Designing a minibinder against a Caudoviricetes capsid protein

The target is a capsid protein from an unclassified Caudoviricetes virus, possibly just one domain of it.

Target sequence: MAEVEDVVAGAPVIVTFLAGADIEAGQVVGYDVSASPDDMTVAPALQDGYDTIPVGVAVDSVAEDDPVPVAIPPSIVRVRASSNVTAGQLVQLNESDAGQVEPYNSGDNTWALGQALEDITADSTGRVRLLLTK

Starting binder, 94 residues: SEEERREALRIIIIALNVAAKVMKSEEDAERLRRLANELKGMSFEEAKERLRQEAREFPAFSDEIERLIEAAEVGRKELIDAAQELVAEAMRQH

This is the structural model for those sequences.
């Protein structure tokens, strides 16, 4: 069985946050810096450029106020896409559909969240290796 | 302005708490949370001095903390970028 070593891209790194909104599995979540410092809640994130610290991707669907397990770098996790993504592309947050990614555009002056490991059709999920790089 | 300084300090406190939440070292996480709590009662100028002291005493995050201080003097966008860098570094630390 000479399969190339399927290197597990590392065990997933999961951190539990409190949900500040309803969250669906595969959504990118972040901390809204306009929120109170005493509330450590996350919500589906948008590329607003100036109000969000993205932390990772929810691996379960949860209701507001429930704990939400979040995969953080360097995890590989299924992520929701708002646009078609091609395998190998870096991804960034989109501006319209909270928690979803689109192909990275260096001209948008935003963070790359990860790299797609497969083609991802718009409005579906696919495997992304999480980063956080600019 | 005073409002901008209050917001800058608030964003720094958030960044420290988020970094503490995502890092693997519980000892370092507690250190960052303690720092965040200390800053809550300070003026902006007091907080900058405390952060400079922490940067000298906490080499693992000294660059990121100093960048927070510098960015807070520049503007909100720069401060959010610095906060994101601190959180990213916290995720990389073991």
């Amino acid at each position: 069985m000479a399969e190339v070593e399927d290197v597990v891209a590392g065990a997933p790194v999961i951190v539990t946050f409190l949900a500040g909104a309803d969250i669906e599995a595969g959504q990118v979540v972040g901390y809204d810096v306009s929120a109170s410092p005493d509330d450590m809640t996350v919500a589906p994130a948008l590329q607003d450029g100036y109000d969000t610290i993205p932390v990772g991707v929810a691996v379960d669907s949860v209701a507001e106020d429930d704990p939400v397990p979040v995969a953080i770098p360097p995890s590989i996790v299924r992520v929701r896409a708002s646009s078609n993504v091609t395998a190998g592309q870096l991804v960034q947050l989109n501006e319209s559909d909270a928690g979803q990614v689109e192909p990275y555009n260096s001209g948008d002056n935003t963070w790359a969240l990860g790299q797609a490991l497969e083609d991802i059709t718009a409005d579906s999920t696919g495997r992304v290796r999480l980063l956080l790089t600019k | 302005s005073e409002e901008e300084r209050r917001e800058a300090l608030r964003i720094i406190i958030i960044a420290l708490n988020v970094a503490a939440k995502v890092m693997k070292s519980e000892e370092d996480a507690e250190r960052l949370r303690r720092l965040a709590n200390e800053l809550k009662g300070m003026s902006f100028e007091e907080a900058k001095e405390r952060l400079r002291q922490e940067a000298r005493e906490f080499p693992a995050f000294s660059d990121e903390i100093e960048r927070l201080i510098e960015a807070a003097e520049v503007g909100r966008k720069e401060l959010i970028d610095a906060a994101q860098e601190l959180v990213a570094e916290a995720m990389r630390q073991h």

All structures and binding effects here are computed estimates, and none has been tested experimentally.

The first step is R76K/K77E, in the binder's helix 5. Both original residues rest against the target's Tyr50, and Arg76 also hydrogen bonds to its backbone and forms a salt bridge with Asp51. Which way is affinity predicted to shift?

Result: Neither way, so the starting design remains the baseline. Lys76 loses the hydrogen bond but keeps the salt bridge, while Glu77 hydrogen bonds to Tyr50. The loss and gain may offset each other.

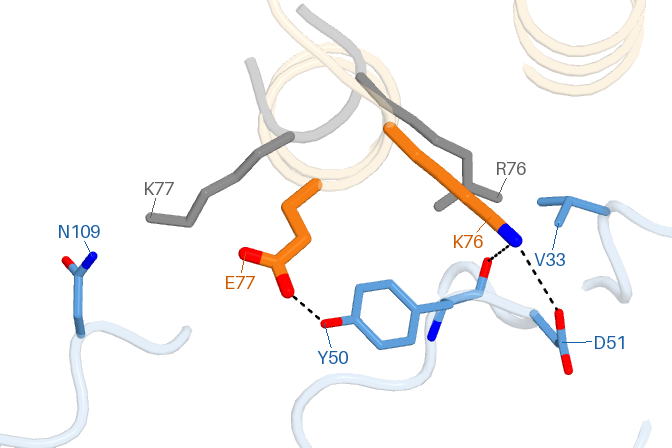
R76K/K77E near Tyr50 and Asp51, with old side chains in gray, new ones in orange and target residues in blue. Here and below, any dashes link polar atoms that lie close in one sampled model; the text counts only contacts that most of the models share.

The binder's Val22, in helix 1, only grazes the target's Val15, Phe17 and Ile72. What is the expected effect of V22E on affinity?

Result: A large predicted decrease, with no reliable bound structure. Those neighbors are all hydrophobic, so a carboxylate would probably give up water without finding a partner.

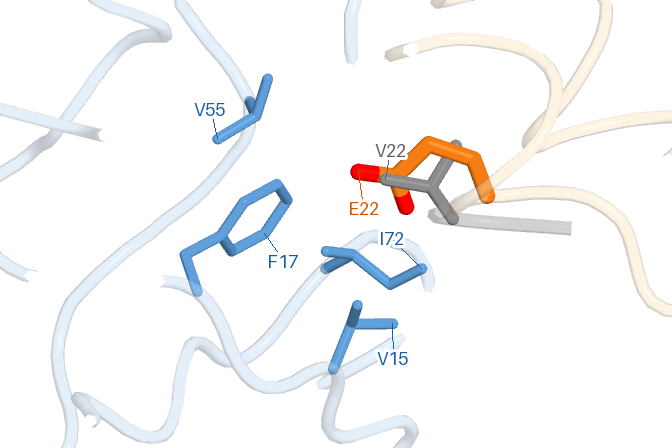
V22E beside the target's Val15, Phe17 and Ile72.

In helix 5, the binder's Ile80 lies against the target's Val33 and Tyr50. Does I80E favor or disfavor binding in the model?

Result: Neither, it seems, and the baseline stays. Glu80 gives up that packing and approaches the like charge of the target's Asp51. The contacts do not explain why this is tolerated.

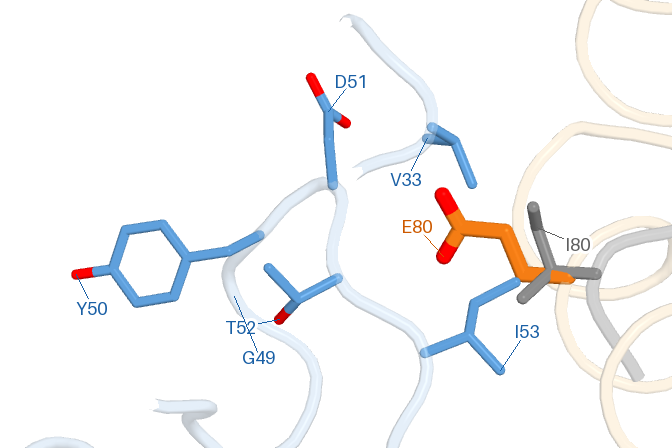
I80E near the target's Val33, Tyr50 and Asp51.

R76E/V87A/A88L alters three positions in helix 5. Arg76 holds the target's Tyr50 and Asp51, Val87 contacts its Ile53, and Ala88 brushes its Trp111 and Leu132. Is this variant predicted to strengthen or weaken binding?

Result: To weaken it. Leu88 reaches Leu132, but Ala87 has no lasting contact and Glu76 trades its polar bonds for a like charge near Asp51. Repulsion and lost packing could both contribute.

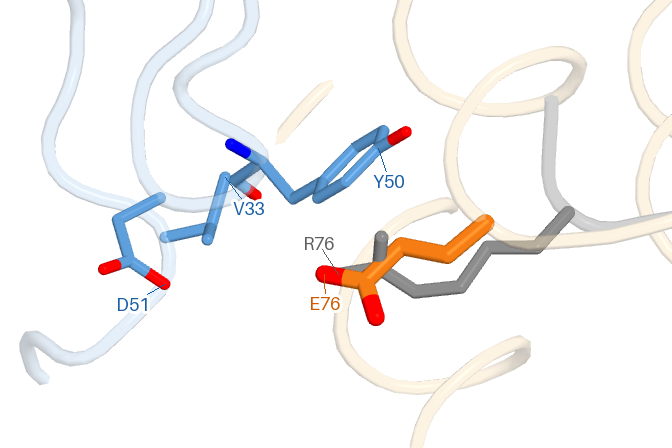
R76E with the target's Val33, Tyr50 and Asp51.

Back in helix 1, the binder's Val18 sits against the target's Tyr31 and Met40. What does V18H do to modeled binding?

Result: It weakens it. His18 touches the same residues, but its polar ring may be a poor match for this largely nonpolar surface.

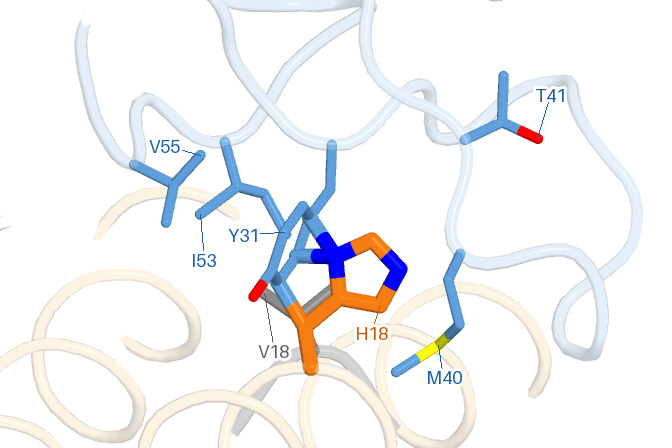
V18H beside the target's Tyr31 and Met40.

A15M/K21Y/Q84L involves helices 1 and 5. Ala15 skims the target's Ile53, and Lys21 lies on its Val15 and Phe17 while hydrogen bonding to the Thr16 backbone. Gln84 contacts the target's Pro54 and hydrogen bonds to Trp111. Before anyone orders this variant, is it expected to hurt binding?

Result: Yes, predicted binding suffers. Met15 and Leu84 contact Ile53, and Tyr21 extends to Met40. However, the bond to Trp111 disappears, as does the one from the binder's Arg76 to the target's Tyr50. The added packing may not repay these losses, though no single change can be blamed.

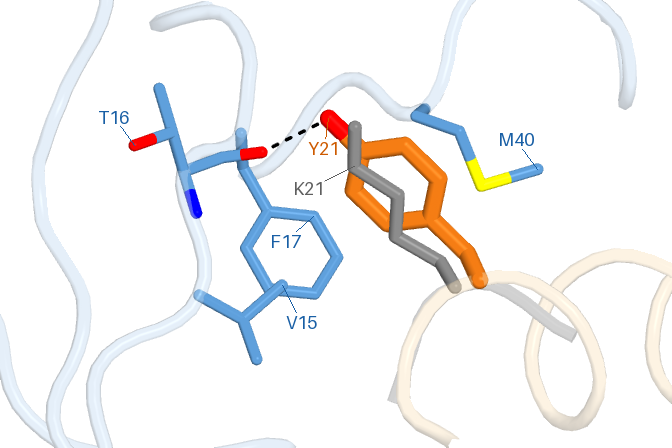
K21Y with the target's Val15, Thr16, Phe17 and Met40.

K77E/Q84E/R92Y stays within helix 5, where Lys77 meets the target's Tyr50, Gln84 its Pro54 and Trp111, and Arg92 just reaches its Leu132. In which direction should predicted affinity move?

Result: It stays about level, and the baseline is unchanged. Glu77 still meets Tyr50, Glu84 keeps the hydrogen bond to Trp111 and adds Ile53, and Tyr92 finds no stable partner. The main interactions survive, which probably explains the tie.

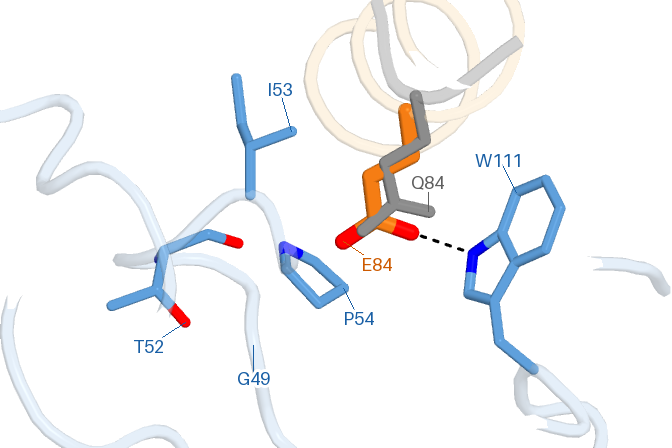
Q84E beside the target's Ile53, Pro54 and Trp111.

The next step is R10K/E66R. Arg10, in helix 1, hydrogen bonds to the backbone of the target's Val33 and leans on Pro37, while Glu66, in helix 4, has no consistent target contact. How does computed affinity respond?

Result: There is no discernible effect, so neither change is kept. Lys10 bonds to the backbone of the target's Ser34 instead, and Arg66 remains unengaged. This loop seems to accept either basic side chain.

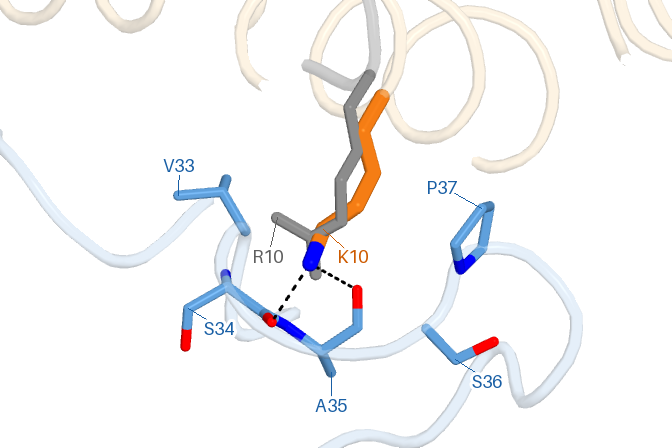
R10K along the target's Val33, Ser34 and Pro37.

Late in helix 5, the binder's Met91 nestles among the target's Val55, Ile72, Pro73 and Leu132. Do the predictions favor M91R?

Result: They strongly disfavor it, and the binder can no longer be placed with confidence. Burying a charge in this hydrophobic pocket is the likely problem.

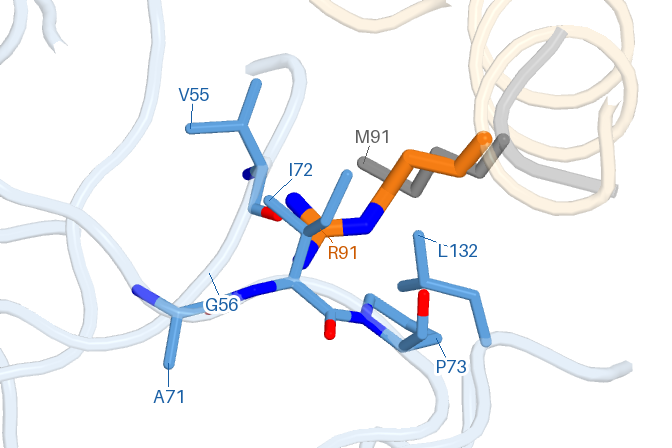
M91R laid onto the earlier design's pose, among the target's Val55, Ile72, Pro73 and Leu132.

V18L returns to the binder's Val18, which touches the target's Tyr31 and Met40. Is it predicted to strengthen or weaken binding?

Result: To strengthen it greatly, making this the new baseline. Leu18 contacts the target's Phe17, Tyr31, Ile53 and Val55. It appears to fill a hydrophobic hollow that valine is too short for, without histidine's polarity.

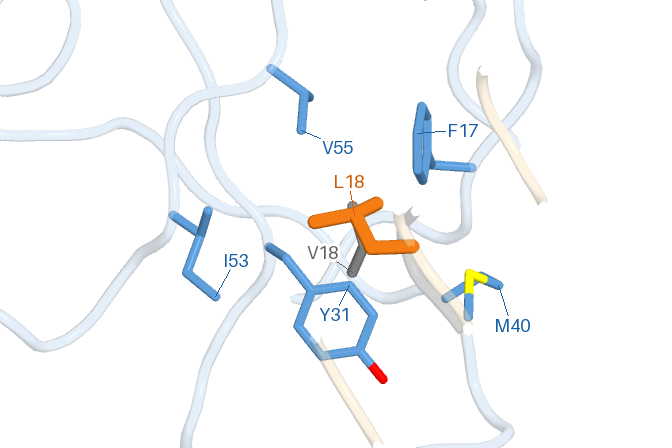
V18L among the target's Phe17, Tyr31, Ile53 and Val55.

The binder's Leu18 now occupies that hollow, and Ala83 in helix 5 also touches the target's Ile53. What does L18Y/A83L do to predicted binding?

Result: It weakens it sharply. Tyr18 contacts the target's Phe17, Met40 and Val55 but loses Tyr31 and Ile53, while Leu83 stays on Ile53. Crowding is plausible, from either larger side chain or both.

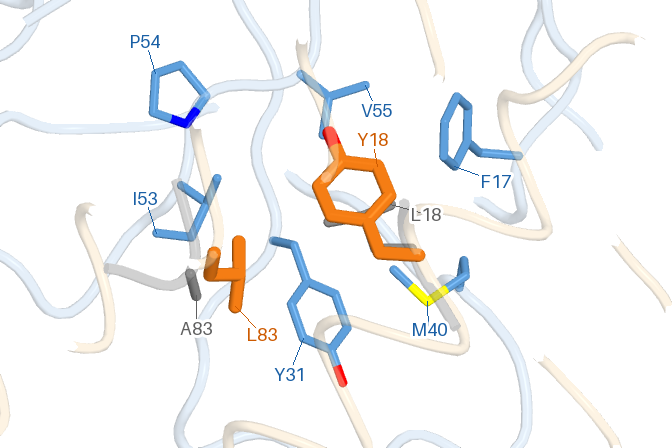
L18Y/A83L around the target's Phe17, Tyr31, Met40, Ile53 and Val55.

In the current baseline, the binder's Arg76 hydrogen bonds to the backbone of the target's Tyr50. Would ordering R76K alone mean accepting weaker predicted binding?

Result: No, it is essentially neutral, and Arg76 stays. Lys76 makes the same bond, suggesting that either long, positive donor serves.

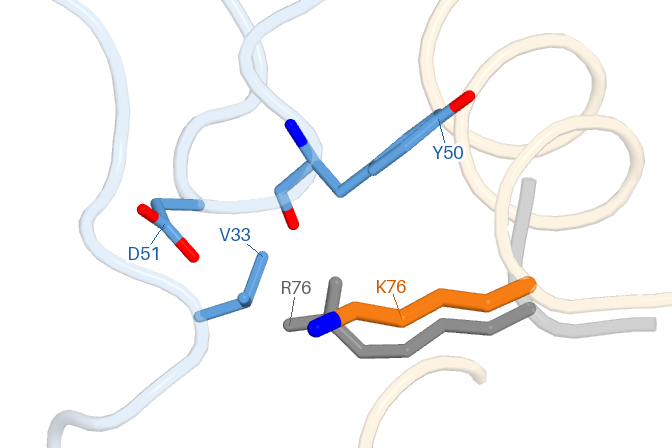
R76K near the target's Tyr50 and Asp51.

K77E/A88V changes two residues in helix 5. Here Lys77 packs against and hydrogen bonds to the target's Tyr50, and Ala88 touches its Trp111. Which way does predicted affinity go?

Result: Upward, and both changes join the baseline. Glu77 keeps only the packing, Val88 shifts to the target's Leu132, and the binder's Arg76 regains its salt bridge with Asp51. Since K77E appeared in neutral variants earlier, valine's hydrophobic contact is a tempting explanation, but neither change is tested alone.

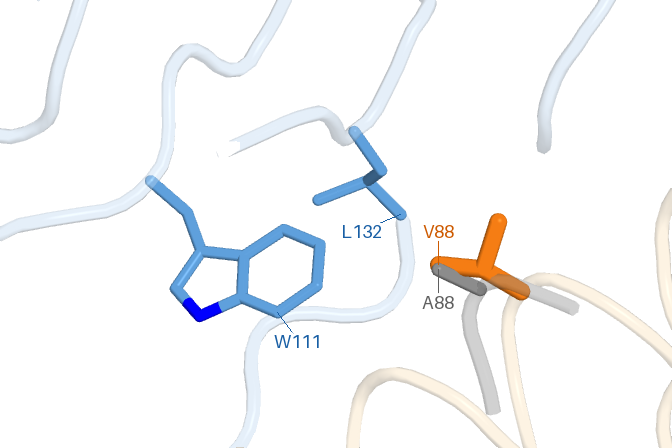
A88V with the target's Trp111 and Leu132.

In I13Q/S62G/I80V, Ile13 of helix 1 starts on the target's Pro37, Ser62 of helix 4 has no regular partner, and Ile80 rests on the target's Val33 and Tyr50. What is the modeled effect on affinity?

Result: It increases, and all three changes carry forward. Their own contacts are unchanged, but the binder's Leu18 picks up the target's Phe17 and Val55, and Val22 settles against Ile72. A subtle reseating may be responsible, with no way to assign the credit.

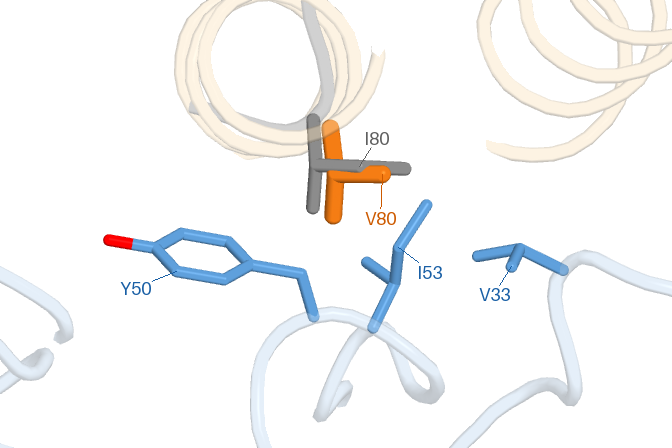
I80V beside the target's Val33, Tyr50 and Ile53.

The binder's Ile11, in helix 1, makes only glancing contact with the target's Val33. Is I11F expected to favor or disfavor binding?

Result: To disfavor it strongly. Phe11 contacts both Val33 and Ile53, yet the binder's Val22 loses the target's Ile72, and Asp81 stops packing against Lys134. The ring may wedge the binder out of its best fit.

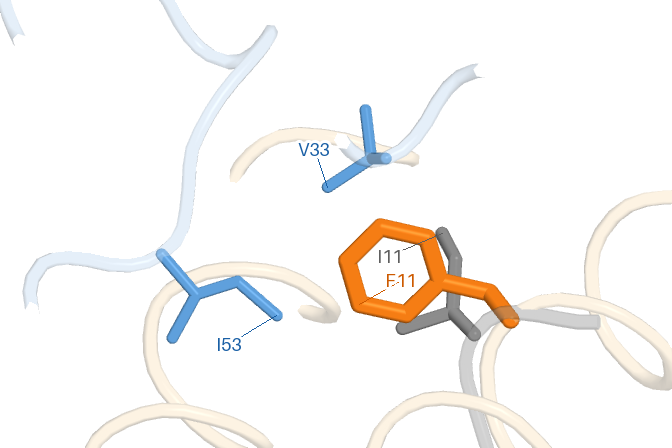
I11F next to the target's Val33 and Ile53.

R76N/V88S replaces Arg76, which bonds to the target's Tyr50 backbone and Asp51, and Val88, which rests on its Leu132. Should modeled binding strengthen or weaken?

Result: It weakens. Asn76 has no sustained target contact, while Ser88 touches Trp111 and hydrogen bonds to the Leu132 backbone. That bond apparently cannot make up for the lost interactions, though the changes' separate effects are unknown.

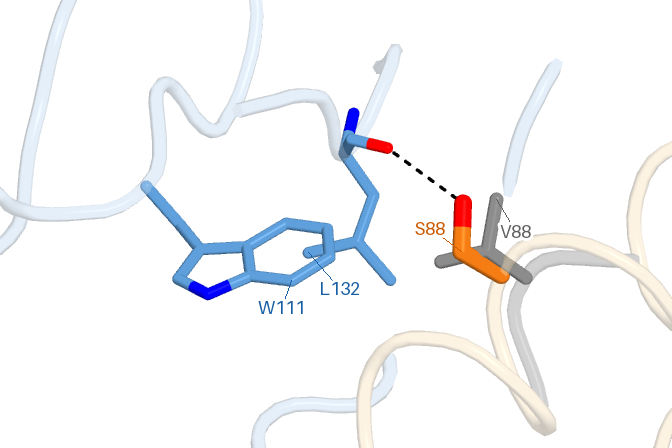
V88S beside the target's Trp111 and Leu132.

The binder's Asp81, in helix 5, touches the target's Tyr50, hydrogen bonds to Trp111 and forms a salt bridge with Lys134. What does D81M do to computed binding?

Result: It weakens it severely. Met81 retains only the Tyr50 contact, so losing the carboxylate's polar bonds is the likely cause.

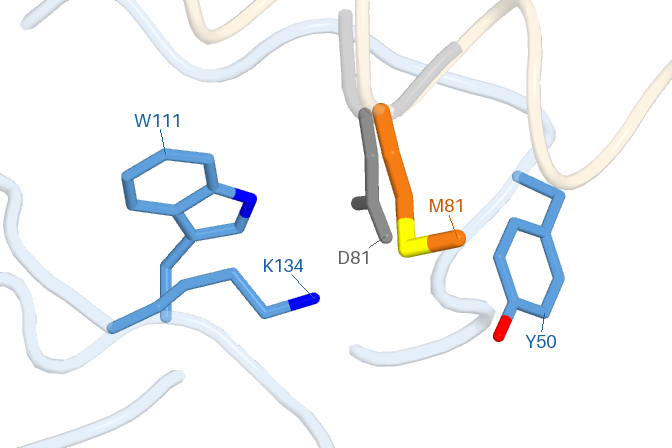
D81M with the target's Tyr50, Trp111 and Lys134.

M91I revisits the binder's Met91, seated among the target's Val55, Ile72, Pro73 and Leu132. If it goes on the order sheet, is binding expected to suffer?

Result: Yes, predicted binding drops, though less than with arginine. Ile91 keeps only Pro73. The pocket seems to need methionine's reach and flexibility as well as its hydrophobicity.

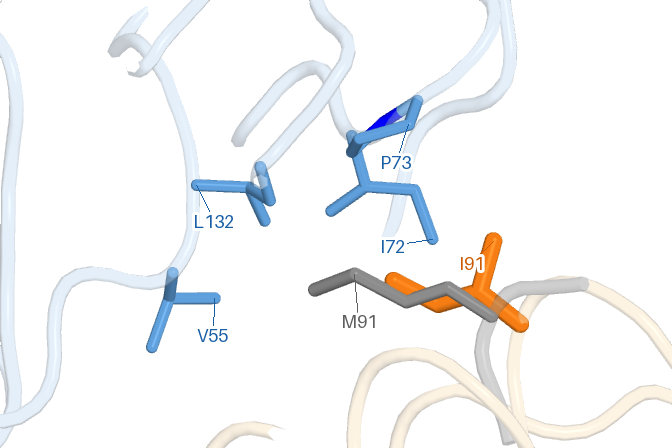
M91I among the target's Val55, Ile72, Pro73 and Leu132.

The best design overall carries I13Q/V18L/S62G/K77E/I80V/A88V. Its modeled interface is confident, and it is predicted to bind far better than the starting design.

Final sequence: SEEERREALRIIQIALNLAAKVMKSEEDAERLRRLANELKGMSFEEAKERLRQEAREFPAFGDEIERLIEAAEVGREELVDAAQELVVEAMRQH

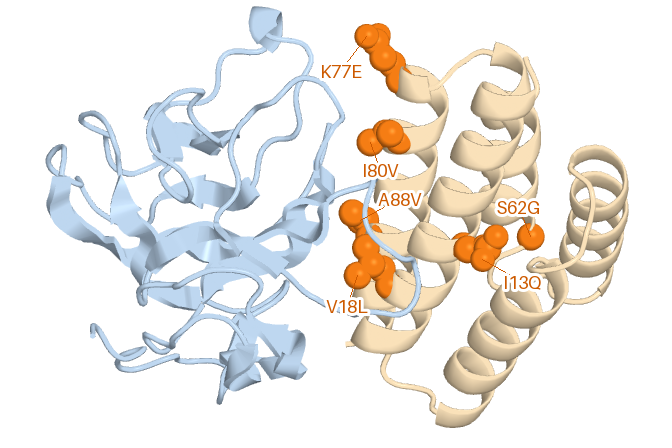
The final complex, with the target in pale blue, the binder in pale orange and side chains that differ from the start as orange spheres.

The predictions favor an interface carried by helices 1 and 5, with well-fitted hydrophobic anchors. Leucine at binder position 18 suits the hollow around the target's Phe17, Tyr31, Ile53 and Val55, and methionine at 91 suits the pocket by Ile72, Pro73 and Leu132. Valines at 80 and 88 belong to the best design, although their evidence comes from combined changes.

Around these anchors, the models favor aspartate at binder position 81 for the target's Trp111 and Lys134, and arginine or lysine at 76 for Tyr50 and Asp51. Either basic residue also appears acceptable at 10, as does glutamine or glutamate at 84. The changes to avoid are glutamate at 22, a charged or shorter branched residue at 91, histidine at 18, a bulky ring at 11 and loss of the acid at 81. Extra bulk seems to help this target only where there is room for it.